# Editing a nanobody against a Fido domain protein

The starting design is a nanobody that rests all three CDR loops against a mostly helical face of a bacterial Fido domain-containing protein.

Target: MIQFPTLEEALELHQNLIQHFGGTKGIRDPGLLESALFRPQTGYYKDLAQMAAALMESLLLNHPFVDGNKRTAFFLTDIFLRMNGWKIKIEPQVGYHFIKKNLTGAEVRLPQIDKWIRKHLRRLRSETVS

Starting nanobody: QVQLVESGGGLVQPGGSLRLSCAASGFFLRLYESSWVRQAPGEGFEWVSSIDLGGNTSDGDSAKGRFTTSRDDAKNTLYLQMSNLQPEDTGVYYCATSFWLIPDSPPESWGQGTQVTVSS

Here is the predicted structure of the unmutated complex.
């Protein structure tokens, strides 16, 4: 069964991100956050990566917080994947800068986010490798 | 108020079993990597085991084959099932959580510990 972050968990993550990385606290619209969290649960998306892309896109577009929306979009998406045994294999600072640089333009939408996620998607627990 | 409270320690004979619990309040345990750490009298801290957000565990050498770590997300509680306890397992057992986004940083929270004593 696929695990999804709750509204309260998303609020906690955002609070932690503001505390650790700075920015202005607060949520602009809890309904926009709730809508973004629900989108991957609609049954429209075929796999975990598409669900993650839908979550990330909705957080970026809905802009539910006063500050930290890009950072929250990345890390809440990564938490969603980790809850389900996967992760985005990229350094957290690099991942944030990637979103800031590459995923915030008007042309960047779900297909590009999905492609990027699949490129960097790895099992959370890797077998020992040589 | 953010808090971790360990329980379930006690006195057991060699070969015995104990189940330790770590109840979290004020935050959601499953958003973090959680660990069991122990300290024997007069020694430093020893990592016992960890559990990631997806429920996958990693065990230290002393725990392999004898201890099982689990997390109940509905109860917001971490568990350590210990079996075949030996005197060398005597110590104070702590649970700790780490924000996985900041590697090598100190744990976000620690409990106060629960004493495990293994002796005849």
């Amino acid at each position: 069964m696929i695990q999804f972050p709750t509204l309260e968990e998303a609020l906690e993550l955002h609070q932690n991100l503001i505390q650790h990385f700075g920015g202005t606290k607060g949520i602009r619209d809890p309904g926009l956050l709730e809508s973004a969290l629900f989108r991957p649960q609609t049954g429209y998306y075929k796999d975990l990566a598409q669900m993650a892309a839908a979550l990330m896109e909705s957080l970026l577009l809905n802009h539910p917080f006063v500050d930290g929306n890009k950072r929250t979009a990345f890390f809440l998406t990564d938490i969603f994947l980790r809850m389900n045994g996967w992760k985005i294999k990229i350094e957290p600072q690099v991942g944030y800068h990637f979103i800031k640089k590459n995923l915030t333009g008007a042309e960047v939408r779900l297909p590009q986010i999905d492609k990027w996620i699949r490129k960097h998607l790895r099992r959370l627990r890797s077998e020992t490798v040589s | 108020q953010v808090q971790l409270v360990e329980s379930g320690g006690g006195l057991v004979q060699p070969g015995g079993s104990l189940r330790l619990s770590c109840a979290a309040s004020g935050f959601f345990l499953r958003l973090y990597e959680s660990s069991w750490v122990r300290q024997a009298p007069g020694e430093g801290f020893e990592w016992v085991s960890s559990i990631d957000l997806g429920g996958n565990t990693s065990d230290g050498d002393s725990a392999k084959g004898r201890f099982t770590t689990s997390r109940d997300d509905a109860k917001n509680t971490l568990y350590l099932q210990m079996s075949n306890l030996q005197p060398e397992d005597t110590g104070v057992y702590y649970c700790a959580t780490s924000f996985w986004l900041i590697p090598d940083s100190p744990p976000e929270s620690w409990g106060q510990g629960t004493q495990v004593t293994v002796s005849s």

Numbering runs sequentially along each chain, without an antibody scheme. CDR1 lies over the target's Glu8, Glu9 and Glu12, CDR2 sits by its Arg82, and CDR3 reaches its Leu13, His20 and Phe75.

All structures and binding outcomes here are computed, not measured. Each mutant is compared with the parent, the best design so far.

## R30N + G54V

Problem: True or false: R30N + G54V strengthens binding.

Solution: False; predicted binding gets much weaker. In the parent, CDR1's Arg30 forms a salt bridge with target Glu9 and hydrogen bonds with target Gln3 and Phe4, while CDR2's Gly54 bonds backbone to backbone with target Arg82. The mutant cannot be placed reliably, and either edit could be responsible.

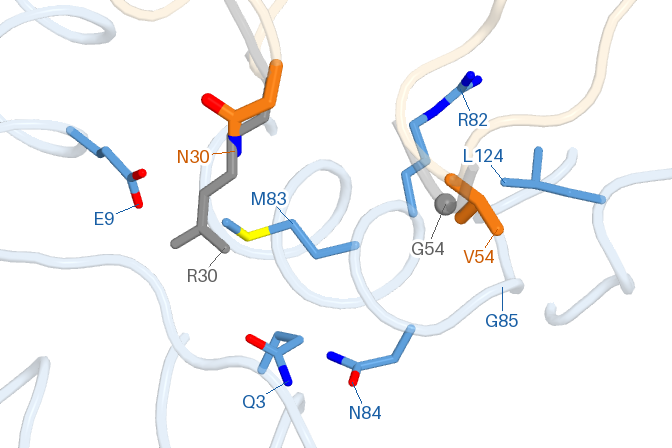
R30N + G54V near target Glu9 and Arg82, with old side chains gray, new ones orange and target residues blue. Only one of the repeated predictions is pictured each time, with dashes for its possible hydrogen bonds; the text goes by what most predictions agree on, which may be fewer bonds.

## G54Y

Problem: Which way does G54Y shift affinity?

Solution: Downward; predicted affinity drops sharply. Again no dependable binding arrangement emerges. With the backbone so close to target Arg82, there is probably no room for a ring.

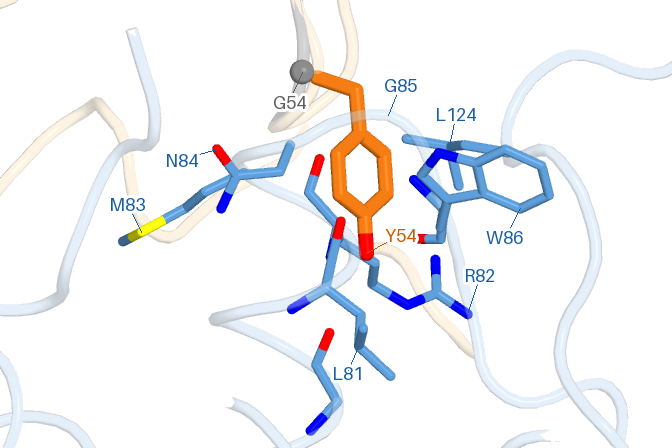
G54Y laid onto the parent's pose, near target Arg82, Met83 and Gly85.

## G54A

Problem: True or false: G54A would boost affinity.

Solution: True, computed affinity goes up. Ala54 keeps the backbone bond to target Arg82, while binder Asp52 gains a salt bridge and Ser58 a hydrogen bond to target Arg125. A methyl group may steady the loop without crowding it. This mutant becomes the parent.

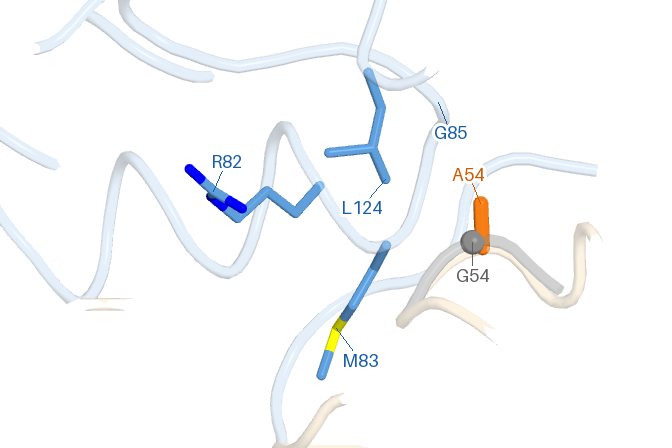
G54A beside target Arg82, Met83 and Leu124.

## F28G

Problem: True or false: F28G tightens binding.

Solution: False; modelled binding gets far weaker. Gly28 retains the backbone bond to target Glu12, but the ring that lay against target Glu8 and Glu9 is gone, as are CDR2's links to target Arg125. Even these charged residues seem to offer useful surface for a ring.

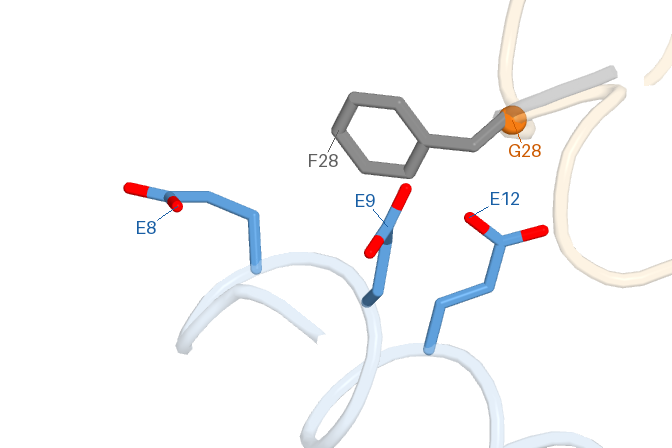
F28G beside target Glu8, Glu9 and Glu12.

## F28R + R30H

Problem: Predict how F28R + R30H moves affinity.

Solution: Downward; affinity likely falls a long way. Arg28 picks up a salt bridge to target Glu9, but His30 loses Arg30's bridge and hydrogen bonds, keeping only contact with target Met83. Relocating the charge apparently cannot replace that network, though neither edit is tested alone.

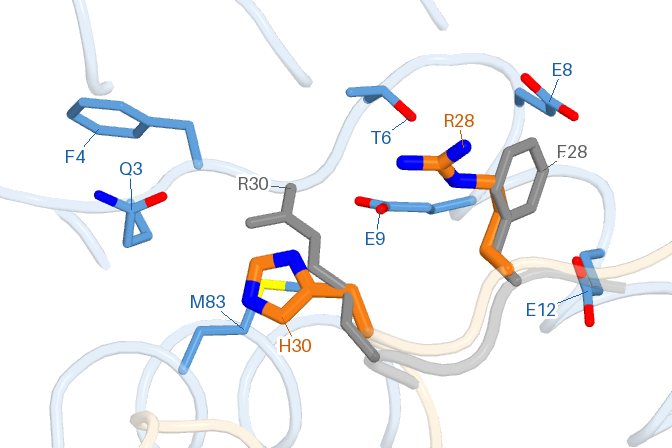
F28R + R30H near target Gln3, Glu9 and Met83.

## F28S + A54S

Problem: True or false: F28S + A54S would raise affinity.

Solution: False; expected affinity goes down. Ser28 adds a hydrogen bond to target Glu12 but loses touch with target Glu8, and Ser54 keeps alanine's backbone bond. Losing the ring is a plausible cause, given F28G.

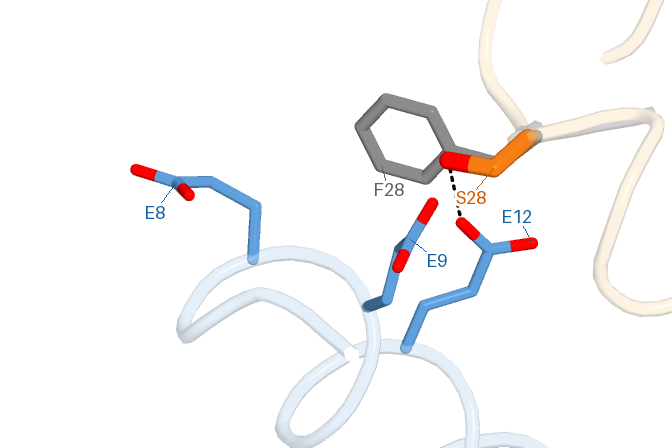
F28S beside target Glu8, Glu9 and Glu12.

## L31F + T57A

Problem: True or false: L31F + T57A strengthens binding.

Solution: False; predicted binding weakens. CDR1's Leu31 nestles against target Glu9, Glu12 and Ile79. Phe31 reaches further, to target Pro5, Leu13 and Leu76, and Ala57 gains a backbone bond to target Arg125. Yet binder Tyr32 loses its bond to target Glu12, and Phe99 and Glu108 leave target His20. The larger ring may displace its neighbours.

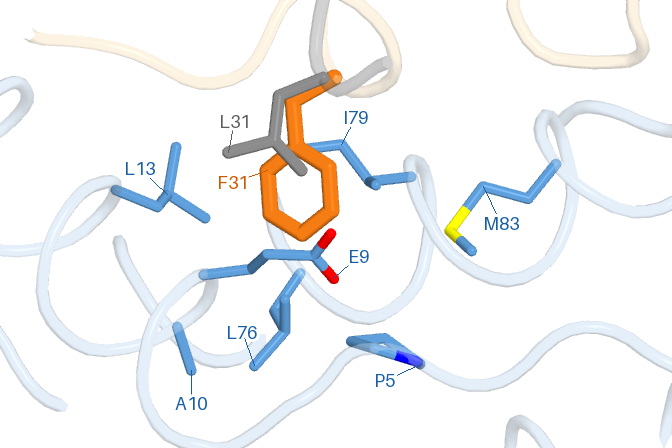
L31F among target Pro5, Leu13, Leu76 and Ile79.

## L31S

Problem: In which direction does L31S shift affinity?

Solution: Downward; computed affinity drops steeply. Ser31 only grazes target Glu9, Ile79 and Met83, and binder Phe28 loses its backbone bond. Serine is probably too small and polar for this partly hydrophobic spot.

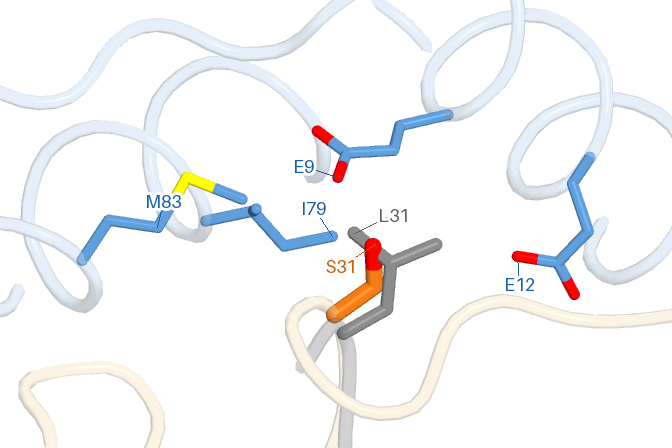
L31S near target Glu9, Ile79 and Met83.

## D52R

Problem: True or false: D52R would boost affinity.

Solution: False; predicted affinity goes far down. The edit breaks Asp52's salt bridge with target Arg125 and puts a positive charge near target Arg82. Repulsion likely adds to the cost.

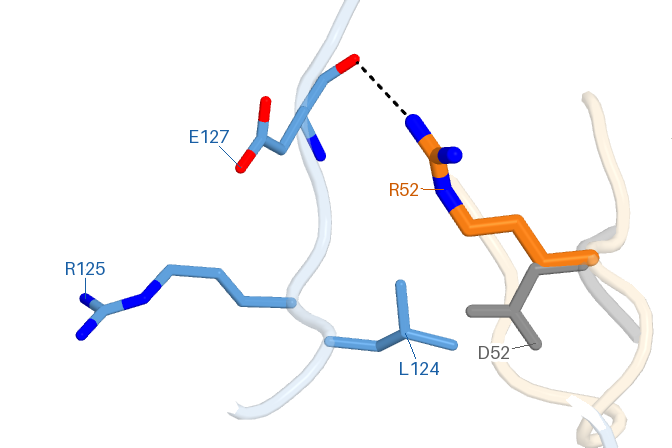
D52R near target Leu124, Arg125 and Glu127.

## F28Y + F99N

Problem: True or false: F28Y + F99N improves binding.

Solution: False; modelled binding is essentially unchanged, and the parent stays. Tyr28 preserves the ring's contacts. In CDR3, Asn99 gives up Phe99's hold on target Leu13, Asn16, Leu17 and His20. The contacts don't explain why this costs so little.

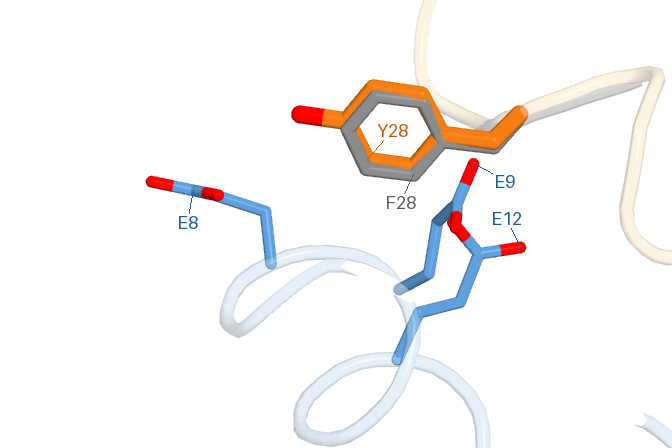
F28Y beside target Glu8, Glu9 and Glu12.

## Y32R + P106G

Problem: Predict the direction in which Y32R + P106G shifts affinity.

Solution: Upward; affinity likely rises. In CDR1, Tyr32's hydrogen bonds to target Glu12 and Asn16 give way to a salt bridge from Arg32 to Glu12. Position 106 makes no lasting contact either way. The charge pairing is a plausible reason, although glycine could help by reshaping CDR3. Both edits carry forward.

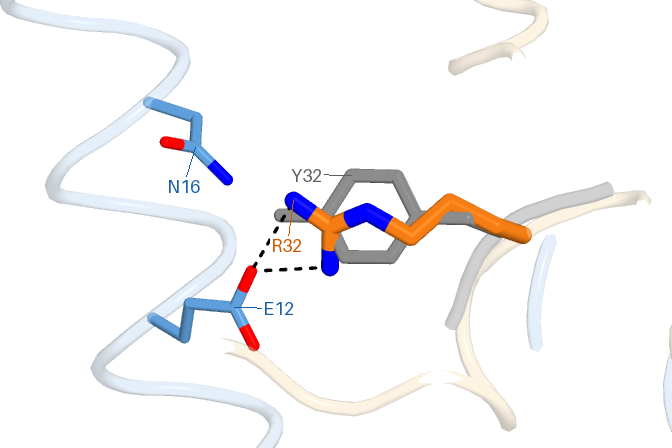
Y32R beside target Glu12 and Asn16.

## F27H + L53R

Problem: True or false: F27H + L53R would lift affinity.

Solution: False; expected affinity falls heavily. Position 27 merely brushes target Glu12, before and after. Arg53 still lies against target Ile79 and Arg82, but now sets like charges together. The nanobody shifts, perhaps through repulsion, and its Leu31 and Trp100 lose target Ile79.

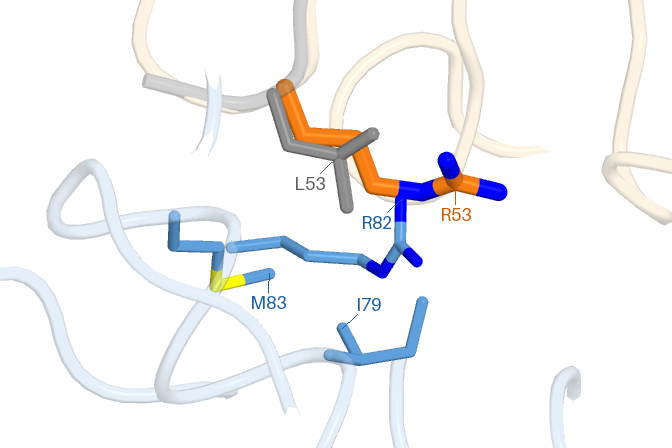
L53R beside target Ile79, Arg82 and Met83.

## L31F + R32T

Problem: True or false: L31F + R32T strengthens binding.

Solution: False; predicted binding gets much weaker. Phe31 again reaches deeper, while Thr32 abandons the salt bridge to target Glu12. Binder Phe99 also comes away from target Leu13 and Asn16. Both edits may contribute.

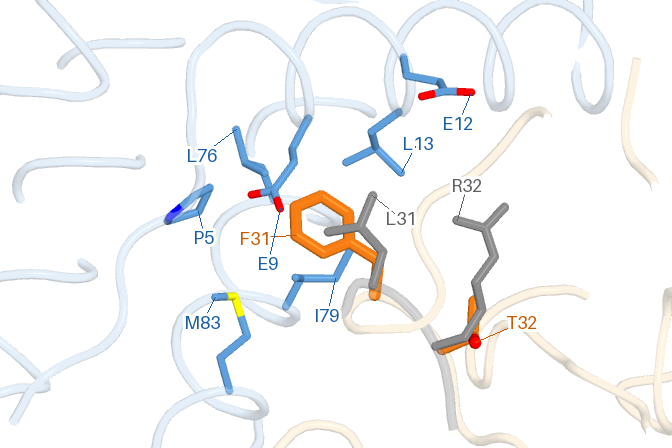
L31F + R32T near target Glu12, Leu13 and Ile79.

## R32F

Problem: Which way does R32F move affinity?

Solution: Downward; affinity likely drops. Phe32 only skims target Glu12 and Asn16. It offers neither arginine's charge nor tyrosine's hydroxyl, which suggests that Glu12 needs a polar partner here.

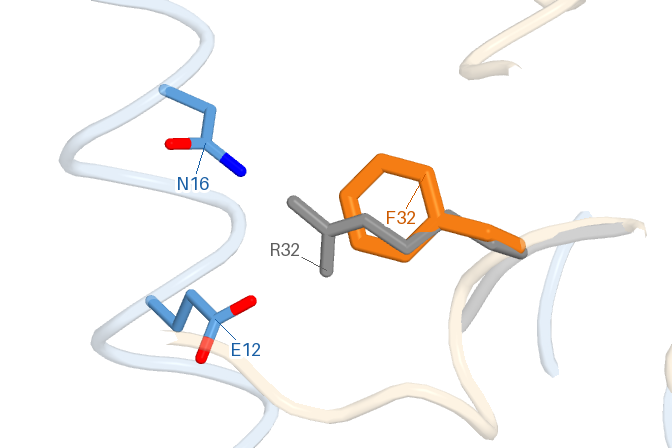
R32F beside target Glu12 and Asn16.

## L31I + L101M

Problem: True or false: L31I + L101M would boost affinity.

Solution: True, computed affinity goes up. Ile31 keeps leucine's contacts. In CDR3, Leu101 meets only target Phe75, whereas Met101 also reaches target Leu13 and Ile79, and binder Ile102 settles against target Asn16 and Leu17. Flexible methionine may fill this hydrophobic patch better, though the edits cannot be separated. Both join the parent.

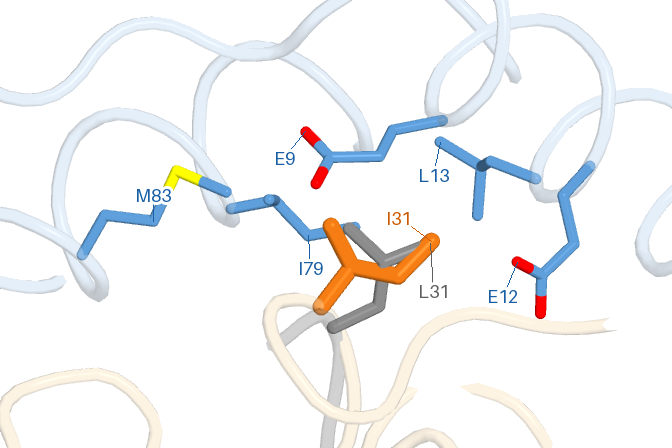
L31I among target Glu9, Glu12 and Ile79.

## W100E

Problem: True or false: W100E tightens binding.

Solution: False; predicted binding stays about level. CDR3's Trp100 hydrogen bonds to target Asp78 and leans on target Arg82, while Glu100 forms a salt bridge with Arg82 instead. The exchange appears even, and the parent keeps tryptophan.

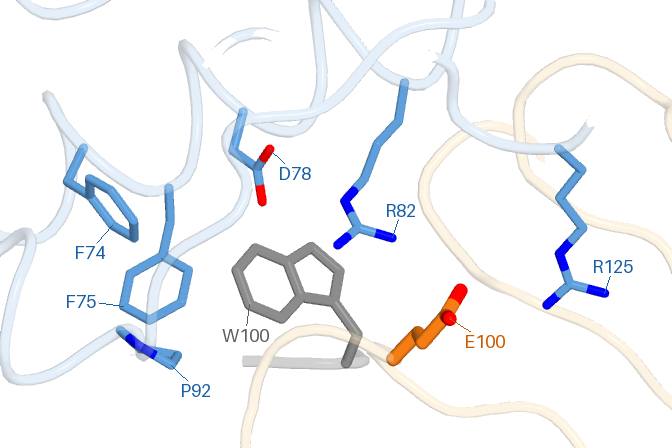
W100E near target Phe75, Asp78 and Arg82.

## The final design

The best design carries L31I + Y32R + G54A + L101M + P106G. It has a confidently modelled interface and is predicted to bind far better than the start.

Final nanobody: QVQLVESGGGLVQPGGSLRLSCAASGFFLRIRESSWVRQAPGEGFEWVSSIDLAGNTSDGDSAKGRFTTSRDDAKNTLYLQMSNLQPEDTGVYYCATSFWMIPDSGPESWGQGTQVTVSS

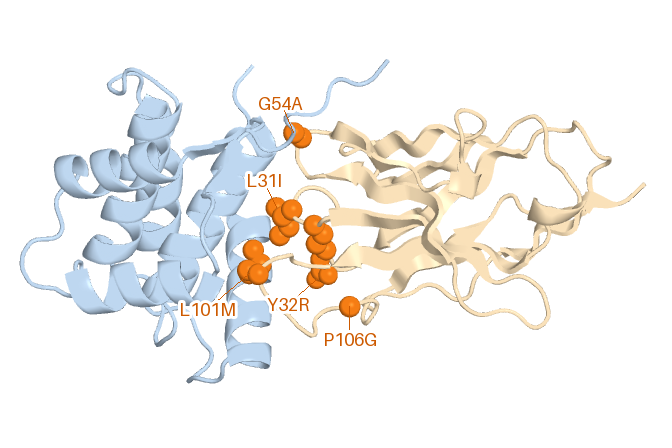
The final complex, with the target pale blue, the binder pale orange and changed side chains as orange spheres.

## What this target wants

Against the target's Glu8, Glu9 and Glu12, the predictions favor a CDR1 with an aromatic ring at 28, arginines at 30 and 32, and a medium aliphatic side chain at 31. Designs with serine or phenylalanine at 31, or without the ring at 28, fare worse.

Near the target's Arg82 and Arg125, they favor a CDR2 with aspartate at 52, leucine at 53 and alanine at 54. They argue against added positive charge here and against bulk at 54.

In CDR3, the favored design lays Met101 across the target's Leu13, Phe75 and Ile79, with Ile102 alongside. Positions 99 and 100 seem more tolerant. Throughout, the predictions favor snug side chains and complementary charges, while extra contacts alone do not ensure a gain.